Binder design notes: a two-helix minibinder against a Pseudomonas helix-turn-helix domain protein

The target is a helix-turn-helix domain protein from Pseudomonas, and the binder is a 71-residue minibinder.

Target sequence: MTPQSVNSDSPHAHMQPLGGLSSWQERRAKELMLREIGSCVRISEIAEQCNLSRSHFSRAFKKNTGCSPQDWLLRMKIEKAKSLLTTWIPITEVVYECGFADHSHFTRTFSRLEGVPPKVWRRAFHHVIASTHLQTPVINPGTPNRRVRESAADSLRQARAHELRA

Starting binder sequence: SSDEEELLALLAILLYILRRFERLFARWMGPSNPDPRWRREMRDEYRELMRQFRKVLAAVREIMRRIARER

Modelled complex:
Amino acid sequence: MTPQSVNSDSPHAHMQPLGGLSSWQERRAKELMLREIGSCVRISEIAEQCNLSRSHFSRAFKKNTGCSPQDWLLRMKIEKAKSLLTTWIPITEVVYECGFADHSHFTRTFSRLEGVPPKVWRRAFHHVIASTHLQTPVINPGTPNRRVRESAADSLRQARAHELRA
Amino acid sequence: SSDEEELLALLAILLYILRRFERLFARWMGPSNPDPRWRREMRDEYRELMRQFRKVLAAVREIMRRIARER
């Protein structure tokens, strides 16, 4: 066992052949960001938990994904926002649930990424989906457990009752 | 214009539906659950996504016809 040059071990552990993150590091970073999507997570905290400097993490992540960690996180927050916009919860709650501290920042980010403001997106979704019959609000934020046949039957009965009333 | 904004919104919704298809297929192809009840629920979700997809496509076609008729 040769007790020499420890700095070779440390730099090699953080430097990948392509200058990017290893598959394991990328997966871990994305998992941490997704778990914290509803809060104000700091990129430096993600890098620290991956045992990387902030500057190295940001450059490597961009090489792997094509965008900065901050931009990637914003894209994930907007994906969650769209799932919430298919319901009737107020936009202020969508902002909070997606971890935005500022309604204006949310609206600007959403509009930049989606091409239309959140209210326009919501209005178009409900208009199109409900144009021929009532669409039941979808509880689709990834809770596959509680799959219940009675819940599906209830949704069909409610949709059918609304259709007959129209 | 109002028609252009509506078209942009419909295209954004179309992309959202396509992403939901992608997630559904990833779950279906995963090593998760061969239970017949679970497969029926996934088929029901697929049918719902197809219904939404057809509605959005119909709306896109209608707005495109409206734009074309004005010329």

The structures, and every change in binding described here, are a computational model's predictions; nothing was observed in an experiment.

Design 1 combined three mutations in the starting binder, Ala9→Glu, Glu48→Arg and Arg51→Lys. It was expected to reduce affinity greatly, so the starting binder stayed the current lead. In the lead, Ala9 on helix 1 packed against target Val116, and Arg51 on helix 2 hydrogen-bonded to target His133. Glu48 only grazed target Gln135. The model could not place the variant with confidence, so its new contacts are unknown. One likely problem is Glu9, which put a larger, charged group where a small apolar one had met a valine.

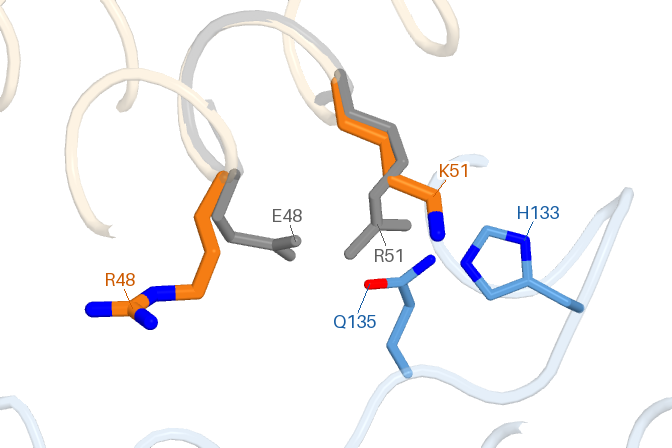
Close-up of Arg51→Lys and Glu48→Arg, with the variant laid onto the earlier design's pose: old side chains gray, new ones orange, and target His133 and Gln135 blue. The close-ups each come from a single predicted structure, whose polar contacts are dashed; only those that persist from model to model count as bonds in the text.

Design 2 tried Glu41→Gln, Glu48→Tyr and Arg51→His, all on helix 2. Compared with the current lead, it was expected to reduce affinity by a wide margin, and it was dropped. Residue 41 touched nothing on the target before or after. Tyr48 lost the faint contact with target Gln135, while His51 gave up the hydrogen bond to target His133 and merely brushed target Thr132. The binder also shifted. The shorter His51 probably could not replace what the long arginine had done, though the three mutations were not separated.

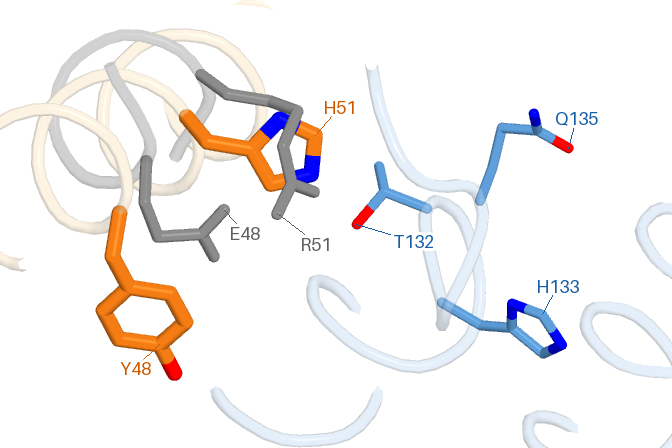
Close-up of Arg51→His and Glu48→Tyr, with target Thr132, His133 and Gln135.

Design 3 carried Arg20→Asn on helix 1, Asp35→Ile in the loop between the helices, and Glu48→Gln on helix 2. It was expected to reduce affinity, less severely than the two designs before it, and the lead was unchanged. Neither residue 20 nor residue 35 had a steady contact with the target in either version. Gln48 exchanged a marginal touch on target Gln135 for one on target His133, and the pose moved. These contacts do not explain the loss.

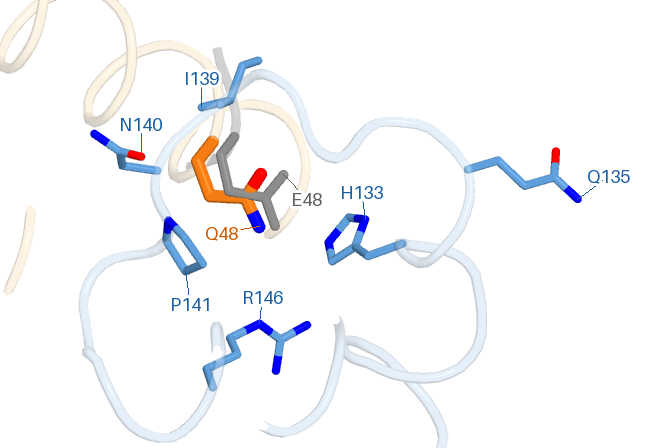
Close-up of Glu48→Gln, with target His133, Gln135, Ile139, Asn140, Pro141 and Arg146.

Design 4 introduced Tyr16→Lys, Asp35→Gly and Glu41→Gln. Affinity was expected to be greatly reduced, and the current lead was kept. Tyr16, on helix 1, had packed against target Lys82, Ser83, Thr86 and Trp121, whereas residues 35 and 41 had no steady contact. No reliable pose emerged for the variant. A plausible reason is that lysine has no aromatic ring with which to cover target Trp121 and its neighbors.

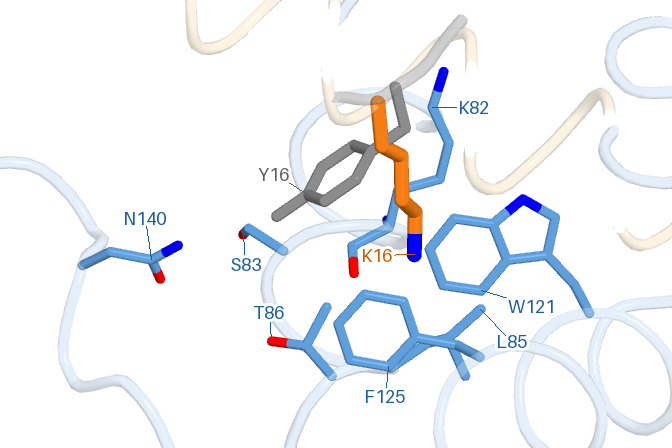
Close-up of Tyr16→Lys, with the variant laid onto the earlier design's pose and target Lys82, Ser83, Leu85, Thr86, Trp121, Phe125 and Asn140 drawn.

Design 5 changed three helix 1 positions: Leu8→Phe, Ala12→Trp and Tyr16→Ala. It was expected to reduce affinity strongly, so it was not carried forward. Leu8 had lightly touched target Gly115 and Val116, and Ala12 had lightly touched target Glu114 and Trp121. Tyr16 had made the broad contact described above. Again the model gave no trustworthy placement. Alanine at 16 is far too small to fill tyrosine's place, which may have mattered, but the two added aromatic residues could also have contributed.

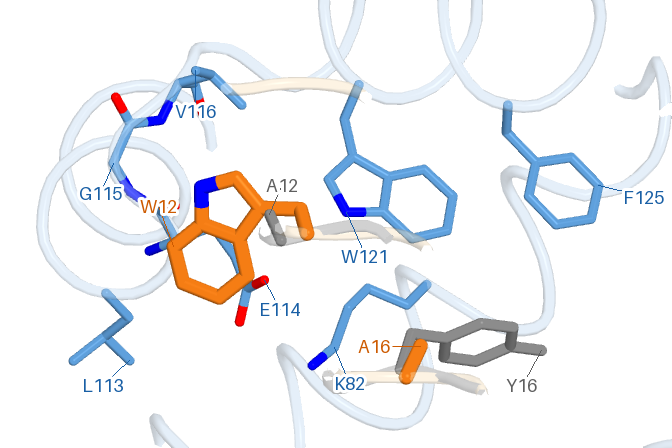
Close-up of Tyr16→Ala and Ala12→Trp, with the variant laid onto the earlier design's pose and target Lys82, Leu113, Glu114, Gly115, Val116, Trp121 and Phe125 drawn.

Design 6 paired Arg19→Met on helix 1 with Arg51→Asp and Lys55→Glu on helix 2. A large reduction in affinity was expected relative to the lead, which remained in place. Arg19 had formed a salt bridge with target Glu79; Met19 only skimmed that residue. Lys55 had hydrogen-bonded to the backbone of target Ile129 and to target Thr132, and Glu55 instead packed on target Ser131 and Thr132. Asp51 moved from target His133 to Thr132, and binder Gln52 gained target Val128 as the pose shifted. Losing the salt bridge is one likely cost, since methionine carries no charge.

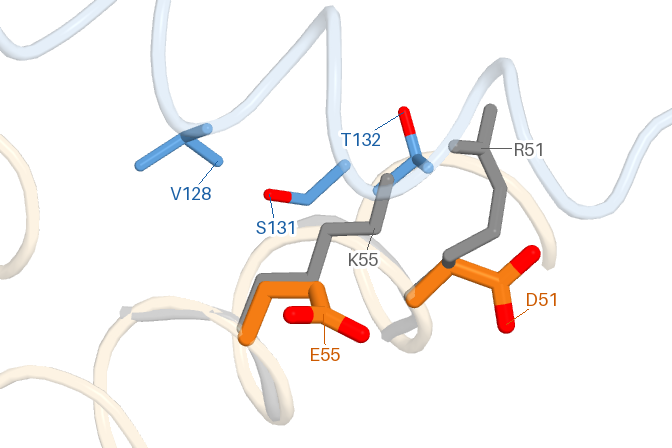
Close-up of Lys55→Glu and Arg51→Asp, with the old binder laid onto the new pose and target Val128, Ser131 and Thr132 drawn.

Design 7 held Ile13→Trp and Arg19→His on helix 1, plus Arg51→Tyr on helix 2. This set was expected to reduce affinity greatly, and the lead did not change. Ile13 had sat against target Trp121, Ala124 and Phe125, Arg19 had bridged to target Glu79, and Arg51 had bonded to target His133. None of these could be followed into the variant, whose pose was uncertain. Tryptophan is much bulkier than isoleucine and may not have fitted among those target residues.

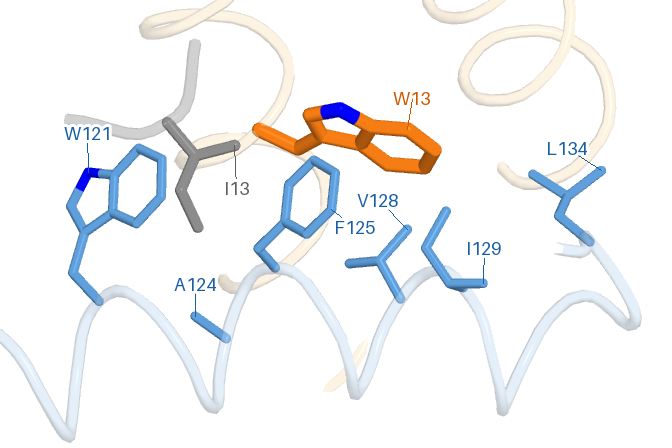
Close-up of Ile13→Trp, with target Trp121, Ala124, Phe125, Val128, Ile129 and Leu134.

Design 8 brought together Arg37→Gln, Gln52→Glu and Lys55→Pro on helix 2. Set against the current lead, it was expected to reduce affinity by a large amount and was set aside. Residue 37 had no steady contact either way. Glu52 lost the packing of Gln52 on target Ile129, and Pro55 kept only target Thr132, without the hydrogen bonds of Lys55. The pose shifted, and binder Glu5 came away from target Val120. Proline probably disturbed the helix as well, because it fits poorly in the middle of one.

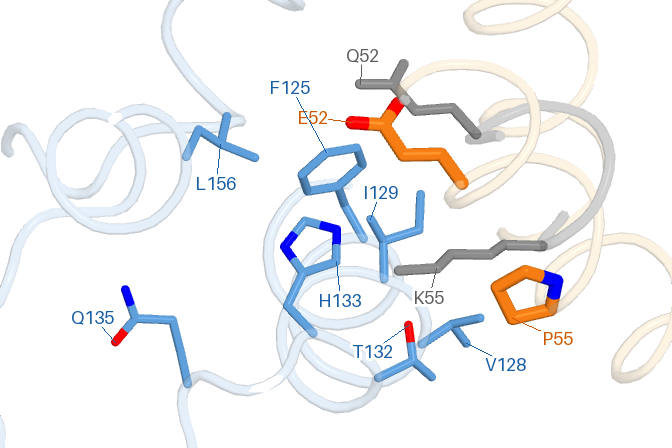
Close-up of Lys55→Pro and Gln52→Glu, with target Phe125, Val128, Ile129, Thr132, His133, Gln135 and Leu156.

Design 9 consisted of Leu8→Trp, Glu41→Tyr and Glu48→Ser. It was expected to reduce affinity, though not drastically, and the lead stood. Trp8 kept a slight touch on target Val116 but lost the one on target Gly115. Residue 41 remained clear of steady contact, and Ser48 lost the weak contact with target Gln135. The pose shifted too. Such small contact changes do not account for the result.

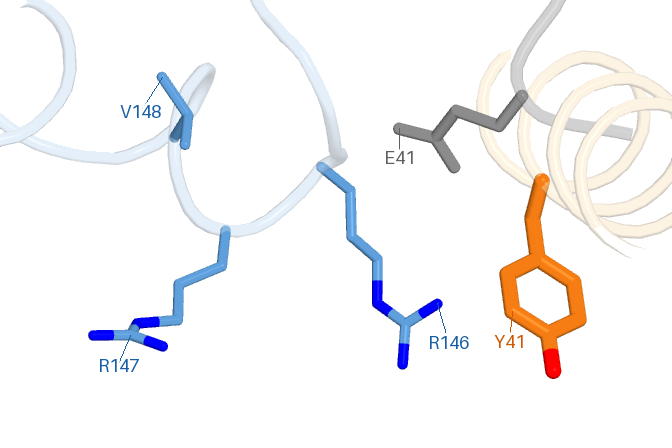
Close-up of Glu41→Tyr, with target Arg146, Arg147 and Val148.

Design 10 used Ala9→Tyr, Lys55→Asp and Val56→Leu. Affinity was expected to fall sharply, and the design was not kept. Ala9 had packed on target Val116, Lys55 had held target Ile129 and Thr132, and Val56 had slightly touched target Val128. The variant had no dependable pose, so the fate of each contact is unknown. Asp55 is shorter than lysine and opposite in charge, so it probably could not have made the same hydrogen bonds.

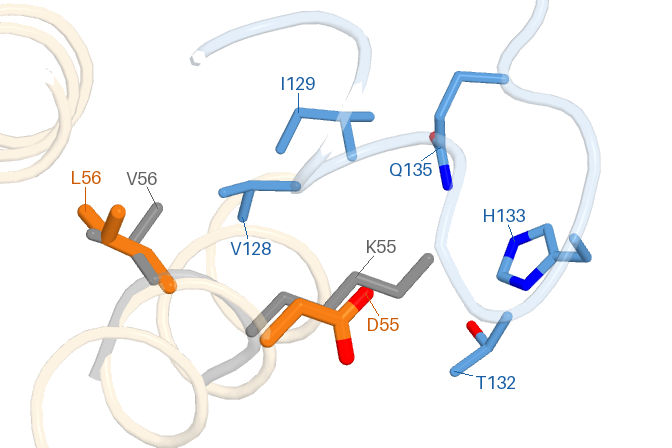
Close-up of Lys55→Asp and Val56→Leu, with the variant laid onto the earlier design's pose and target Val128, Ile129, Thr132, His133 and Gln135 drawn.

Design 11 was built from Ala9→Asn, Tyr16→His and Arg37→Gln. It was expected to reduce affinity greatly compared with the lead, which was retained. Ala9 and Tyr16 had both been in contact, with target Val116 and with the Lys82, Ser83, Thr86 and Trp121 group respectively; Arg37 had not. The model was unsure where the variant sat. Histidine is aromatic, but its ring is smaller and more polar than tyrosine's, so it was perhaps a weak substitute.

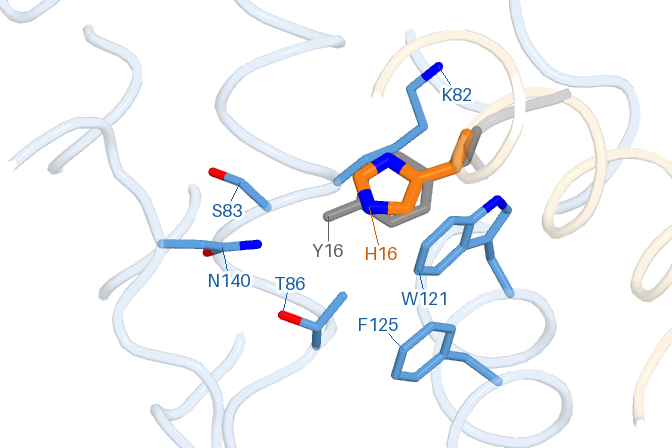
Close-up of Tyr16→His, with the variant laid onto the earlier design's pose and target Lys82, Ser83, Thr86, Trp121, Phe125 and Asn140 drawn.

Design 12 placed Glu5→Val, Ala9→Met and Tyr16→Asp along helix 1. The outcome was a large expected reduction in affinity, and the current lead carried on. In the lead, Glu5 packed on target Val120, next to the contacts of Ala9 and Tyr16. With the variant's pose unresolved, no replacement contacts can be described. Aspartate could in principle attract target Lys82, but it is small and has no ring to lay against target Trp121, which may be why it did not serve.

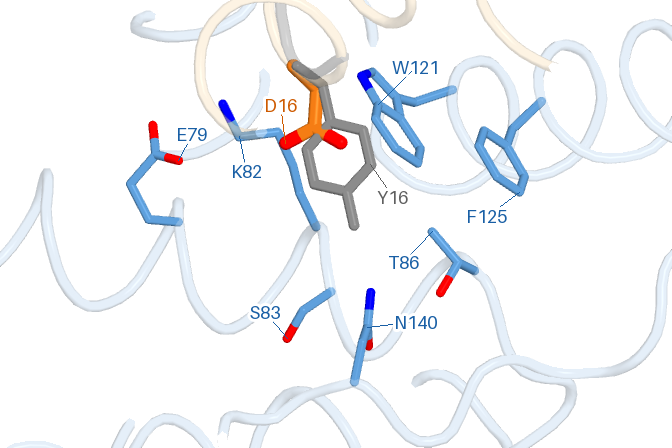
Close-up of Tyr16→Asp, with the variant laid onto the earlier design's pose and target Glu79, Lys82, Ser83, Thr86, Trp121, Phe125 and Asn140 drawn.

Design 13 contained Ala12→Lys, Arg20→Ser and Lys55→Leu. It was expected to reduce affinity heavily, so the lead was untouched. Lys12 packed on target Glu114, a partner of opposite charge, and binder Leu8 settled on target Val116. Against that, the shifted pose lost Glu5's packing on target Val120 and Arg23's salt bridge with target Glu79. Leu55 still packed on target Ile129 and Thr132, but its apolar side chain cannot hydrogen-bond, a likely part of the cost.

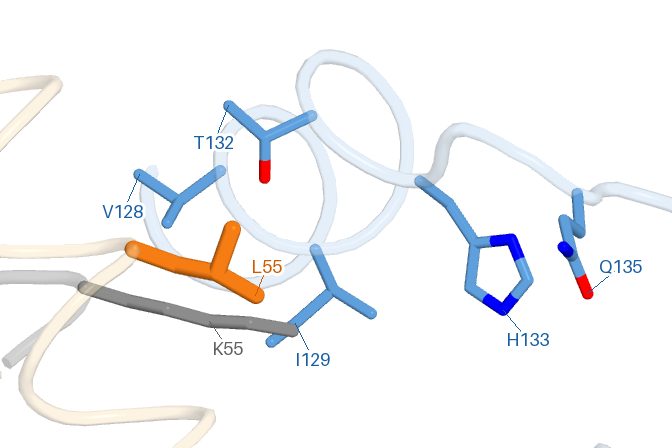
Close-up of Lys55→Leu, with target Val128, Ile129, Thr132, His133 and Gln135.

Design 14 joined Arg19→Leu with Lys55→Ala and Leu57→Lys. Once more affinity was expected to drop a great deal, and the lead was kept. Leu19 had only a trace of contact with target Glu79 in place of a salt bridge. Ala55 just reached target Val128 and Thr132, and residue 57 made no steady contact in either form. The pose shifted. Both contact positions had lost a positive charge, which probably weakened the binder's hold, but their shares cannot be separated.

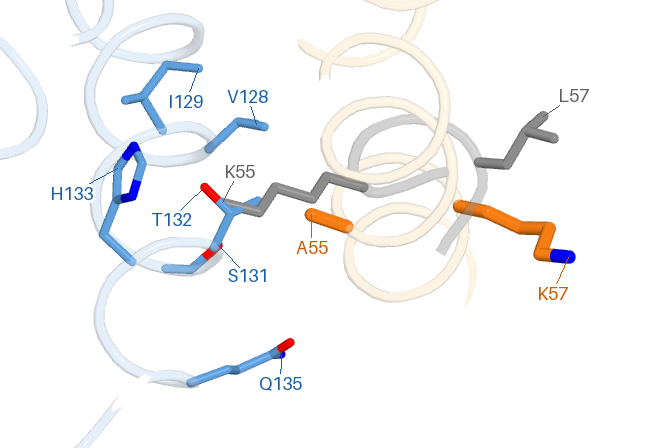
Close-up of Lys55→Ala and Leu57→Lys, with target Val128, Ile129, Ser131, Thr132, His133 and Gln135.

Design 15 had Ser2→Glu, Ile13→Val and Asp44→Glu. It was expected to enhance affinity, and all three mutations were carried forward in the new current lead. Val13 still packed on target Trp121 and Phe125 but gave up target Ala124, while binder Gln52 gained target Phe125. Residues 2 and 44 had no steady contact before or after. The slightly smaller valine may have suited this apolar patch better, although the other two mutations could have helped indirectly.

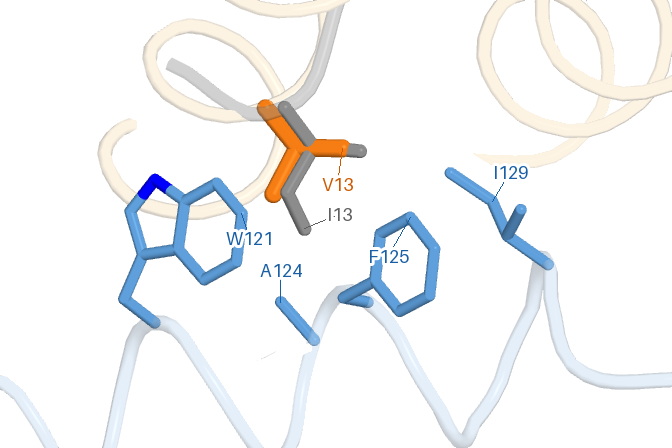
Close-up of Ile13→Val, with target Trp121, Ala124, Phe125 and Ile129.

Design 16 added Leu8→Arg, Met29→Asn and Glu48→Asn to that lead. It was expected to leave affinity about the same, so the lead was not replaced. Arg8 packed on target Val116, which Leu8 had only lightly touched. Residues 29 and 48 stayed out of steady contact. The pose shifted, bringing binder Leu18 and Phe53 onto target Ala152. Why these added contacts brought no expected gain is unclear.

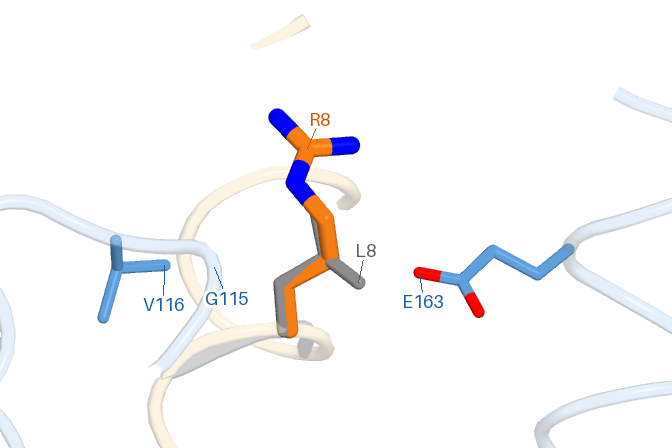
Close-up of Leu8→Arg, with the old binder laid onto the new pose and target Gly115, Val116 and Glu163 drawn.

Design 17 made Glu48→Asn, Val56→Ala and Ala59→Leu on helix 2. Relative to the lead, it was expected to enhance affinity, and it became the current lead with all three mutations. Ala56 kept the packing on target Val128 despite its smaller size. Leu59 packed on target His127 as well as Val128, where Ala59 had reached only Val128. Asn48 had no steady contact. In the shifted pose, Tyr16 gained target Phe125 and Gln52 lost it. Leucine's larger apolar surface at 59 is a likely contributor.

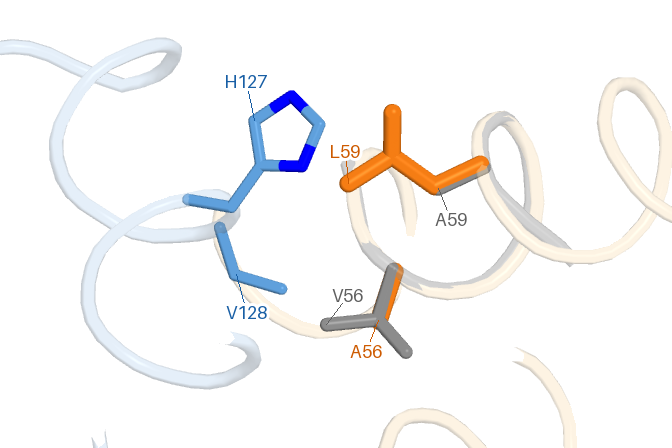
Close-up of Ala59→Leu and Val56→Ala, with the old binder laid onto the new pose and target His127 and Val128 drawn.

Design 18 took Tyr16→Ile, Leu24→Ala and Arg27→Met, all on helix 1. It was expected to reduce affinity greatly, and the lead was retained. Tyr16 had been packing on target Lys82, Thr86, Trp121 and Phe125; residues 24 and 27 had no steady contact. The variant could not be placed confidently. Isoleucine is apolar but lacks the aromatic ring, which suggests that greasiness alone was not enough here.

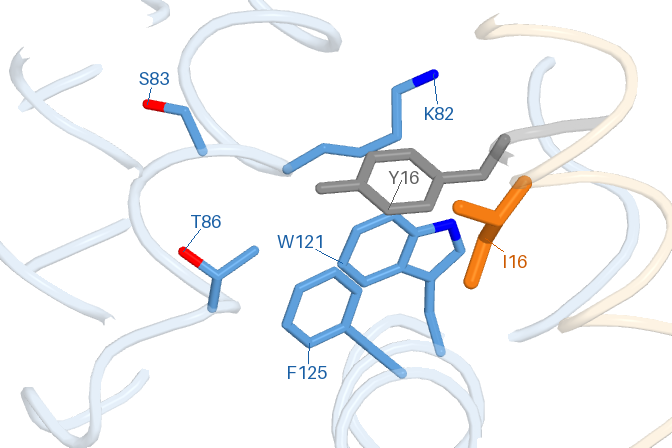
Close-up of Tyr16→Ile, with target Lys82, Ser83, Thr86, Trp121 and Phe125.

Design 19 tested Leu8→Arg, Met29→Asn and Met50→Gln. No real change in affinity was expected, and the lead was kept. Arg8 brushed the same target residues as Leu8, Gly115 and Val116, and neither residue 29 nor residue 50 had a steady contact in either version. The pose shifted, but the unchanged contacts are in keeping with an unchanged prediction.

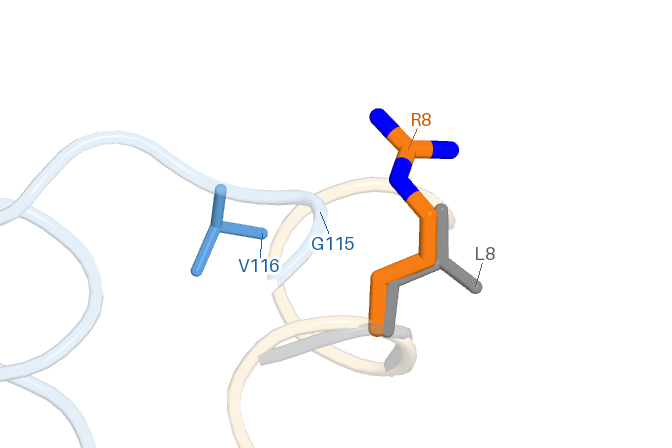
Close-up of Leu8→Arg, with the old binder laid onto the new pose and target Gly115 and Val116 drawn.

Design 17 was therefore the best of the series, and it was expected to bind better than the starting binder. It differed from the start by Ser2→Glu, Ile13→Val, Asp44→Glu, Glu48→Asn, Val56→Ala and Ala59→Leu.

Final binder sequence: SEDEEELLALLAVLLYILRRFERLFARWMGPSNPDPRWRREMREEYRNLMRQFRKALALVREIMRRIARER

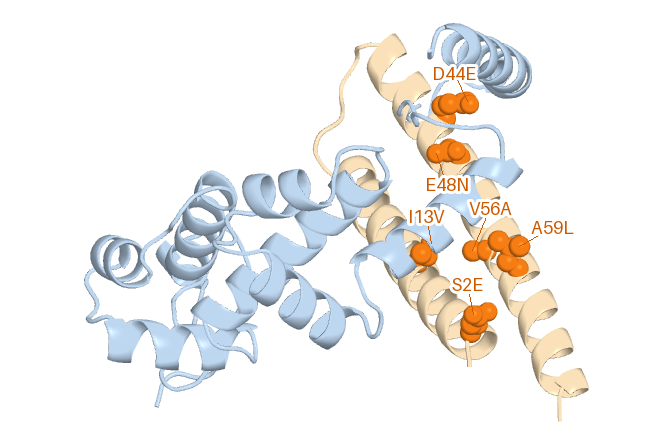
The whole final complex, with the target pale blue, the binder pale orange, and the side chains that differ from the start shown as orange spheres.

For this target, the predictions favor a helix 1 with a large aromatic residue at 16, set against target Lys82, Thr86, Trp121 and Phe125. Lysine, alanine, histidine, aspartate and isoleucine there all came in designs expected to be much weaker, though always with other mutations. Position 13 seems to want a modest, branched apolar residue: valine came with a gain, tryptophan with a large loss. Position 9 is best kept small, since every larger replacement for alanine appeared in a much weaker design. Arginines at 19 and 23 suit target Glu79, and uncharged or weakly charged residues at 19 went with large losses.

On helix 2, the predictions favor lysine at 55, beside target Val128, Ser131 and Thr132; acidic, apolar and proline replacements all came in much weaker designs. Small or medium apolar residues at 56 and 59 suit target Val128, with leucine at 59 also reaching target His127. Gln52 is worth keeping for its packing on target Val128 and Ile129. Arg51 is less certain: every design that changed it was expected to be much weaker, yet it has no listed contact in the final interface.

Position 8 tolerated arginine without expected gain or loss, while phenylalanine and tryptophan there came in weaker designs. What to avoid, above all, is bulk at 9 or 13, loss of the ring at 16, and loss of positive charge at 19 or 55. Because mutations were made in threes, these lessons are patterns across designs, not isolated effects.